# Designing a minibinder against a DUF433 domain-containing protein

The target is a DUF433 domain-containing protein.

Target sequence: MTTQEKSETQPLSWEDCPGVARNPRRVGGAWTFGNTRLPLYIVFQNLASGATIEEVAQWFEGITEQQVKEVLAHLARMLEQDRVKEEPPE

Starting binder: SNEEEEGLSVEELVKKVLALIEEVYRKYAKKARDGDDEEVRRALKIIQPARSQVTIALMDGDNAEGLRKAIRLLRELLQ

A model of the two together, with the target as the first chain:
Amino acid sequence: MTTQEKSETQPLSWEDCPGVARNPRRVGGAWTFGNTRLPLYIVFQNLASGATIEEVAQWFEGITEQQVKEVLAHLARMLEQDRVKEEPPE
Amino acid sequence: SNEEEEGLSVEELVKKVLALIEEVYRKYAKKARDGDDEEVRRALKIIQPARSQVTIALMDGDNAEGLRKAIRLLRELLQ
Repeated sequence: MTTQEKSETQPLSWEDCPGVARNPRRVGGAWTFGNTRLPLYIVFQNLASGATIEEVAQWFEGITEQQVKEVLAHLARMLEQDRVKEEPPE
Repeated sequence: SNEEEEGLSVEELVKKVLALIEEVYRKYAKKARDGDDEEVRRALKIIQPARSQVTIALMDGDNAEGLRKAIRLLRELLQ
């Protein structure tokens, strides 16, 4: 990586995700949904345990299904940007 | 339910949630061994977010309402 590449291919971060925020003095500085104290990682843990997006939005006050979907879409964009570039087929 | 939780500190609420989680585990351990996956899955859908409320409280020092919700739901599993 040359000294210029970071300015030309700035990776997406959670700062770029609408509807999330971080406060260094709350929940260990974790990224949270909007103006809530609910960390994104808590929602991901519950989804991984088998909760649906609807159940998560019902369990935790202050978030909606749409907000969870938007965060997941942003995560997908971050991961897509982070993939290894393909080499041309020989 | 026990309305005395409305006067408990966050720290006292955390201890109560953890104690209730342990009671639920003991109640459902037999069902898990017997292969009753539906009841175990129902309990886990309450235990996991209850643990999440404790995590939030330990990191932020607040979350009394989330902890009270966890207590109510855990008690329903023990009824």

Every structure and outcome here is a computed prediction, and nothing has been measured.

## Trial 1: Q to Y at position 53

The starting design is the first incumbent, the best design so far. Its Q53, on helix 3, rests against the target's F60. With tyrosine here, the predicted interface is about as good as the incumbent's.

Y53 still meets F60 and adds a hydrogen bond to the backbone of target W59. The extra bond brings no clear benefit, so glutamine stays.

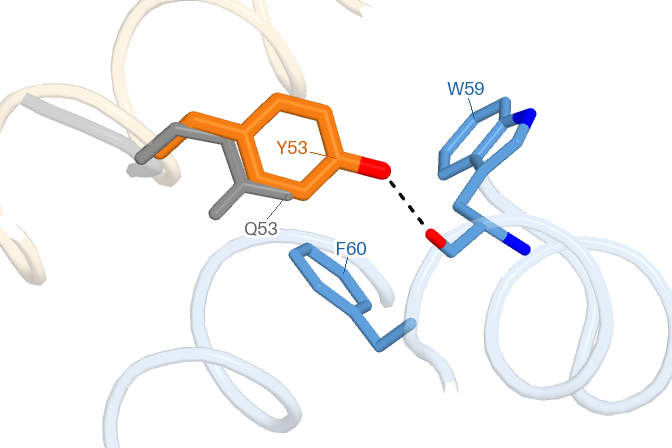
Q to Y at position 53, with the old side chain in gray, the new one in orange, and target W59 and F60 in blue. Only one of the repeated predictions is pictured each time, with dashes for its possible hydrogen bonds; the text follows the consensus of the predictions, so the two can differ.

## Trial 2: Q to I at position 48

The binder's Q48, also on helix 3, only grazes target Q45, N46 and S49. Predicted binding after the change to isoleucine is on par with the incumbent's.

I48 settles against target S49, while binder K45 and I46 pick up contacts with target W59. These additions do not translate into an advantage, and the change is dropped.

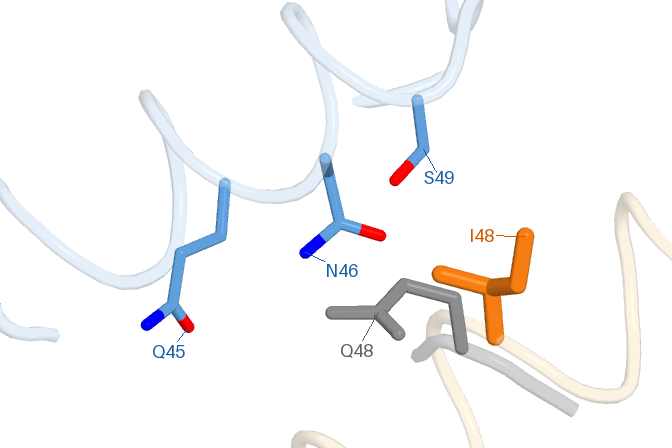
Q to I at position 48, beside target Q45, N46 and S49.

## Trial 3: I to Q at position 56

Further along helix 3, binder I56 lies against target P39. With glutamine installed, the design is expected to be a weaker binder.

The variant cannot be placed reliably on the target, so there are no new contacts to inspect. A polar amide may be a poor substitute for hydrocarbon next to the proline ring. Isoleucine stays.

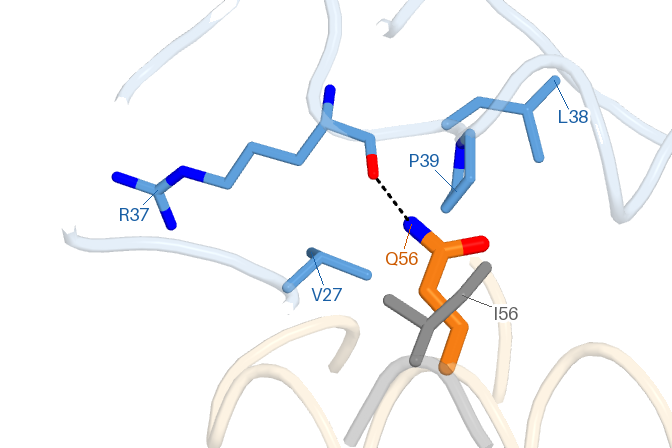
I to Q at position 56, with target V27, R37, L38 and P39.

## Trial 4: I to P at position 56

The same isoleucine, touching target P39, now becomes proline. The modelled interface is likely worse than the incumbent's.

Again, no dependable binding arrangement emerges. Proline lacks the backbone NH that a helix uses for hydrogen bonding, so it may distort helix 3 as well as remove isoleucine's contact. The incumbent stands.

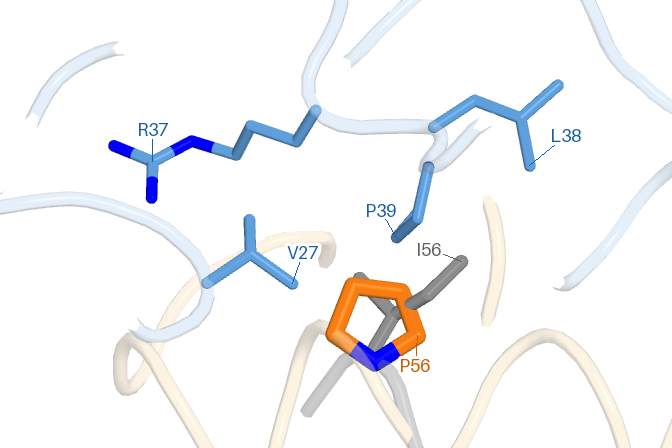
I to P at position 56, with target V27, R37, L38 and P39.

## Trial 5: D to T at position 60

Near the end of helix 3, binder D60 touches target R26 and V27 and forms a salt bridge with target R37. Computed binding after the change to threonine is better than the incumbent's.

T60 simply leans on R37. Elsewhere, binder Q48 gains contact with target S49, and binder I56 shifts from target P39 to F60. Exposed salt bridges often contribute little, and giving this one up may let the helix sit more comfortably. T60 is carried forward.

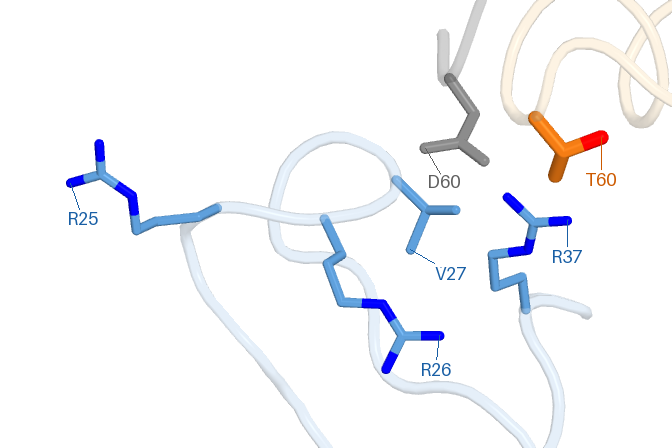
D to T at position 60, near target R25, R26, V27 and R37.

## Trial 6: S to N at position 52

Binder S52, in the middle of helix 3, nestles against target I42 and F60 and hydrogen-bonds to target N46. With asparagine in its place, the design is predicted to be a far poorer binder.

The variant has no trustworthy position on the target. Asparagine can form hydrogen bonds too, but its larger amide probably does not fit where the hydroxyl does. Serine stays.

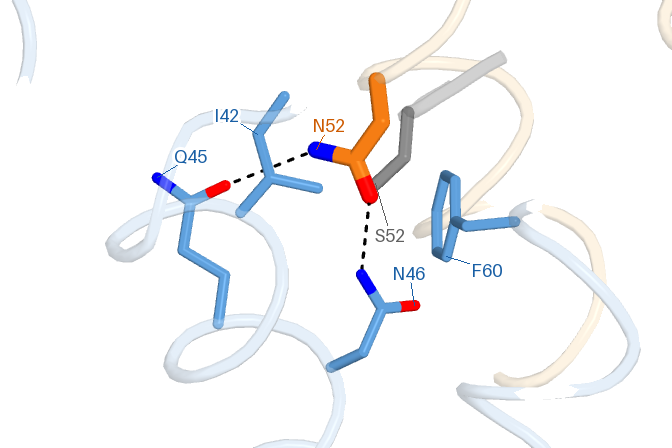
S to N at position 52, with target I42, Q45, N46 and F60.

## Trial 7: A to S at position 70

On helix 4, binder A70 makes only glancing contact with target W59. The predicted interface with serine is worse than the incumbent's.

S70 brushes W59 just as lightly, so the contacts do not explain the decline. Serine's lower preference for helices is one possible cause. Alanine is kept.

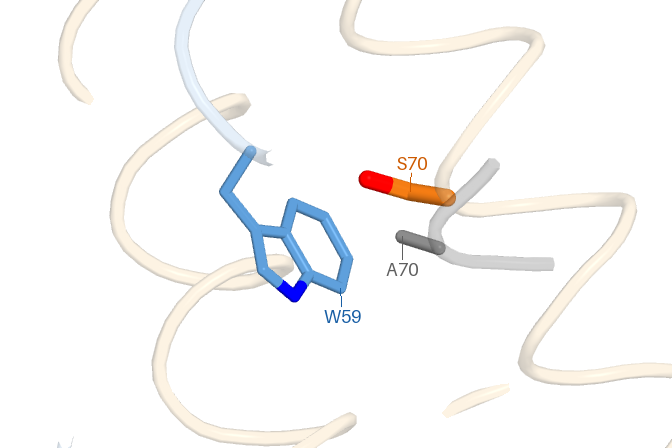
A to S at position 70, beside target W59.

## Trial 8: M to E at position 59

The binder's M59, on helix 3, lies across target V27 and P39. After the change to glutamate, modelled binding roughly matches the incumbent's.

E59 keeps the V27 contact but not the one with P39, and binder Q48 loses its contact with target N46. Methionine's hydrophobic reach seems dispensable, but with nothing gained, it stays.

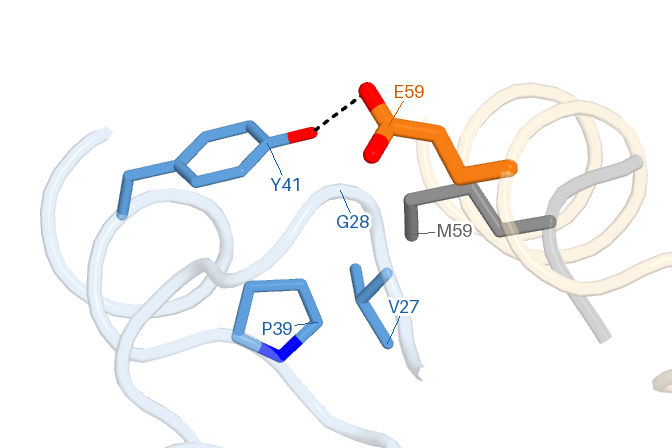
M to E at position 59, with target V27, G28, P39 and Y41.

## Trial 9: I to S at position 56

In the current incumbent, I56 sits against target L38 and F60. With serine installed, the design is expected to bind far more weakly.

No reliable complex is predicted. Serine is small and polar, and probably cannot cover these hydrophobic residues as isoleucine does. The change is discarded.

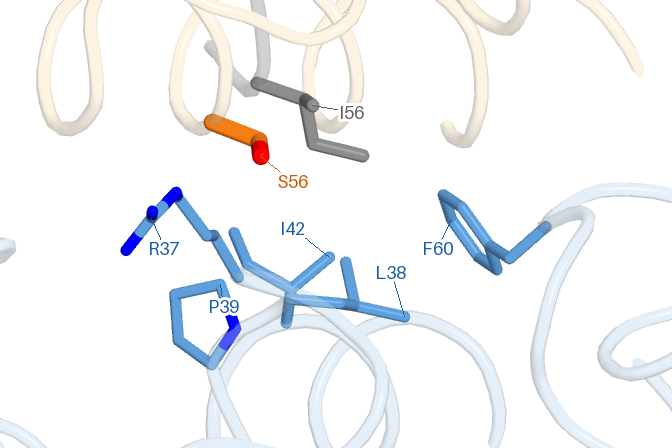
I to S at position 56, among target R37, L38, P39, I42 and F60.

## Trial 10: S to E at position 52

Glutamate replaces the binder serine that touches target I42 and F60 and bonds to target N46. The computed interface is far worse than the incumbent's.

How this variant would dock is unresolved. A long, charged side chain would likely crowd the site, and burying a carboxylate beside hydrophobic groups is costly. S52 remains.

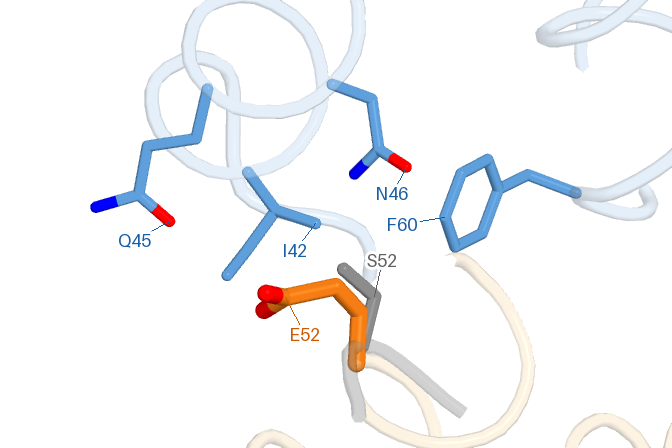
S to E at position 52, with target I42, Q45, N46 and F60.

## Trial 11: P to F at position 49

Binder P49 sits within helix 3, touching target W59. Predicted binding after the change to phenylalanine is far better than the incumbent's.

F49 engages both W59 and F60 of the target, and binder K45 gains contact with target A51. Meanwhile, binder Q53 loses a hydrogen bond to the W59 backbone, and binder L73 loses its contact with that residue. A broad ring against the aromatic pair plausibly outweighs these losses, and removing proline may also steady the helix. F49 joins T60 in the incumbent.

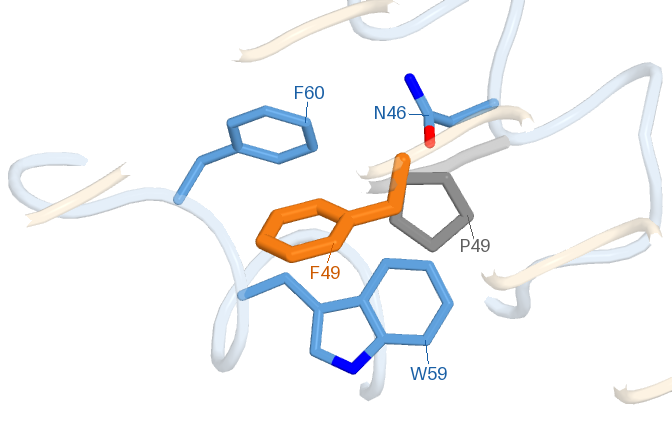
P to F at position 49, with target N46, W59 and F60.

## Trial 12: S to D at position 52

In the new incumbent, S52 still meets target I42 and F60 and keeps its bond to target N46. With aspartate there, the design is predicted to be a much weaker binder.

It finds no convincing placement. Aspartate is shorter than glutamate, yet still charged and larger than serine, so it probably faces the same difficulties. Serine is retained.

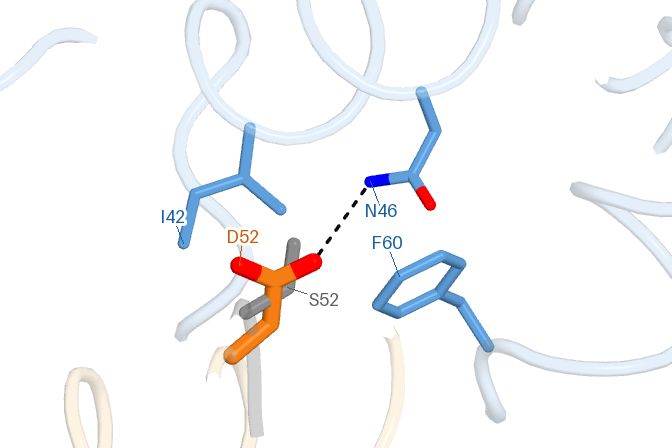
S to D at position 52, with target I42, N46 and F60.

## Trial 13: S to A at position 52

Alanine removes only the hydroxyl of binder S52, its polar group beside target N46, I42 and F60. The modelled interface is far worse than the incumbent's.

The binding arrangement again becomes uncertain, and this time bulk cannot be blamed. The hydroxyl itself appears to matter, most likely through its hydrogen bond to N46. The incumbent is unchanged.

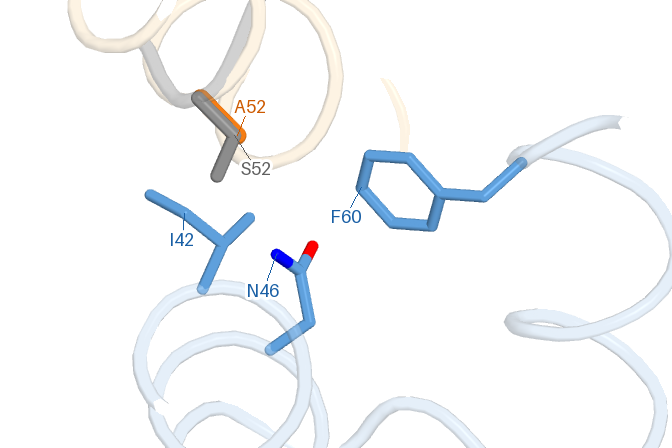
S to A at position 52, with target I42, N46 and F60.

## Trial 14: Q to Y at position 48

By now, binder Q48 rests against target Q45, N46 and S49. After the change to tyrosine, computed binding is worse than the incumbent's.

Y48 holds on to S49 alone. Isoleucine also touched only S49, without penalty, but in a design where glutamine was hardly engaged. Here the rigid ring probably sacrifices a fit that glutamine has since acquired. Q48 stays.

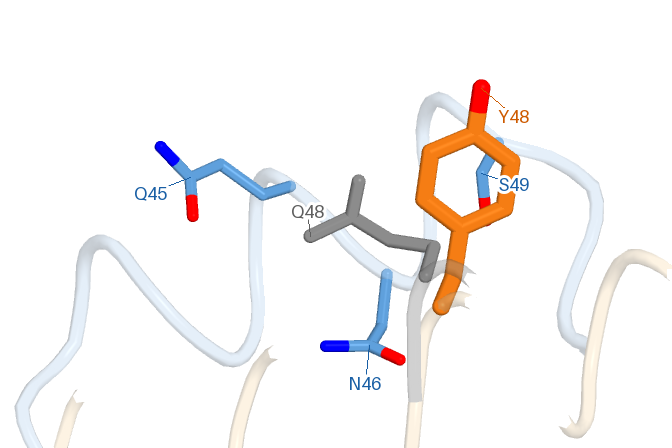
Q to Y at position 48, beside target Q45, N46 and S49.

## Trial 15: S to M at position 52

Methionine puts a flexible, nonpolar chain where binder S52 meets target I42, N46 and F60. With it installed, the design is expected to be a far inferior binder.

There is no dependable model of the bound state. Methionine might suit the hydrophobic neighbours chemically, but it lacks the hydroxyl and is probably too large. Serine stays.

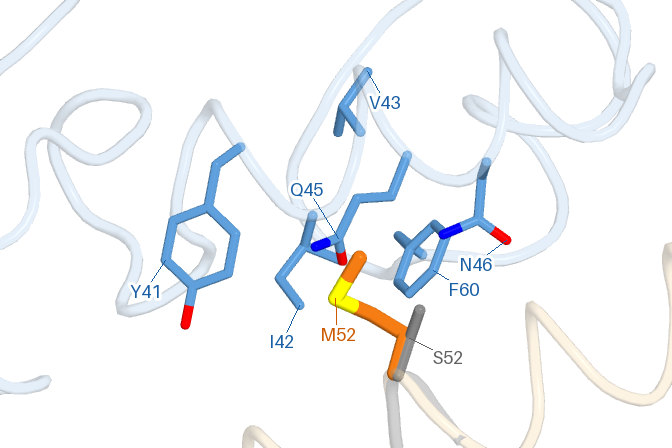
S to M at position 52, with the variant overlaid on the earlier design's pose among target Y41, I42, V43, Q45, N46 and F60.

## Trial 16: K to N at position 69

From helix 4, binder K69 hydrogen-bonds to the backbone of target W59. The predicted interface with asparagine is about equal to the incumbent's.

N69 makes no consistent contact with the target, and binder E65 now lies near the similarly charged target E61. Neither shift seems costly, suggesting that the lysine's bond is a minor contributor. The change is not adopted.

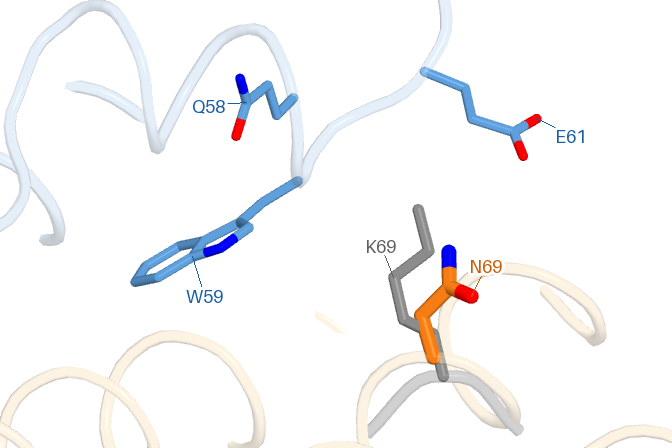
K to N at position 69, near target Q58, W59 and E61.

## Trial 17: I to R at position 56

Binder I56, which now touches target F60, becomes arginine. Modelled binding is on par with the incumbent's.

R56 lies against target L38. Its long hydrocarbon stem may provide packing that glutamine and serine could not, without disturbing the helix as proline can. Those changes were made in earlier incumbents, however, so the comparison is imperfect. Isoleucine is kept.

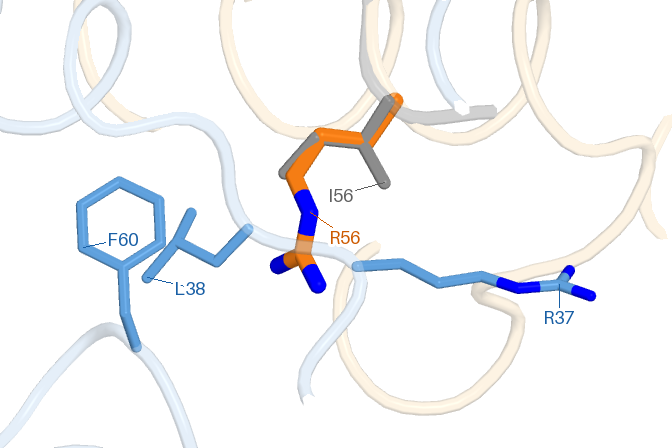
I to R at position 56, with target R37, L38 and F60.

## Trial 18: L to F at position 73

Binder L73, on helix 4, has no persistent contact with the target in the incumbent. With phenylalanine installed, the design is predicted to be a better binder.

F73 reaches target W59, and binder I46 also closes against it, while binder I56 loses contact with target F60. The larger ring probably helps enclose the tryptophan between helices 3 and 4. F73 is carried forward.

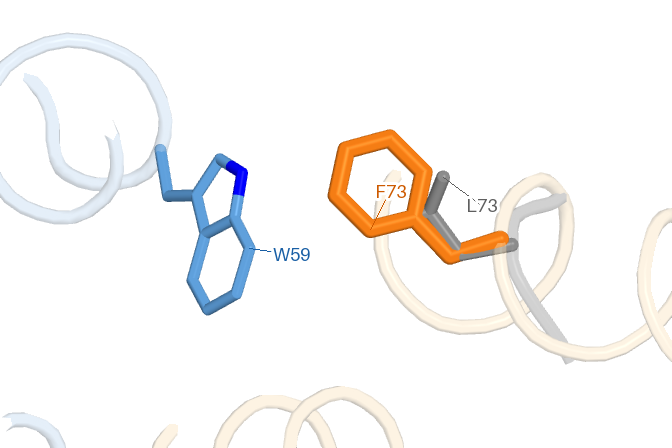
L to F at position 73, beside target W59.

## The final design

The best design combines D to T at position 60, P to F at position 49, and L to F at position 73. It is predicted to bind far better than the starting design, and its interface is modelled with confidence.

Final binder: SNEEEEGLSVEELVKKVLALIEEVYRKYAKKARDGDDEEVRRALKIIQFARSQVTIALMTGDNAEGLRKAIRFLRELLQ

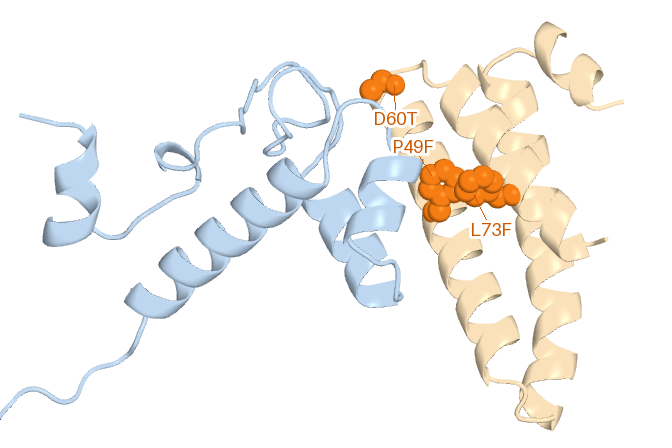
The whole final complex, with the target in pale blue, the binder in pale orange, and side chains that differ from the start as orange spheres.

## What this target wants from a binder

The predictions favor aromatic packing around target W59 and F60. Phenylalanine at binder position 49 meets both rings, and another at 73 joins binder I46 against W59. They also strongly favor serine at binder position 52, which fits against target I42 and F60 while hydrogen-bonding to N46.

Around this core, the models prefer threonine to aspartate at binder position 60, even at the cost of a salt bridge. Position 56 accepts isoleucine or arginine, both with substantial hydrocarbon, and glutamine at 48 suits target Q45, N46 and S49. Binder positions 53, 59 and 69 each tolerate the one substitution tried. Salt bridges link binder K45, D62 and K69 to target E55, R37 and E61, respectively, though no trial isolates their value.

Above all, the predictions argue against replacing binder S52, whether with something larger, charged or merely lacking the hydroxyl. They also disfavor glutamine, serine or proline at binder position 56, tyrosine at 48, and serine at 70.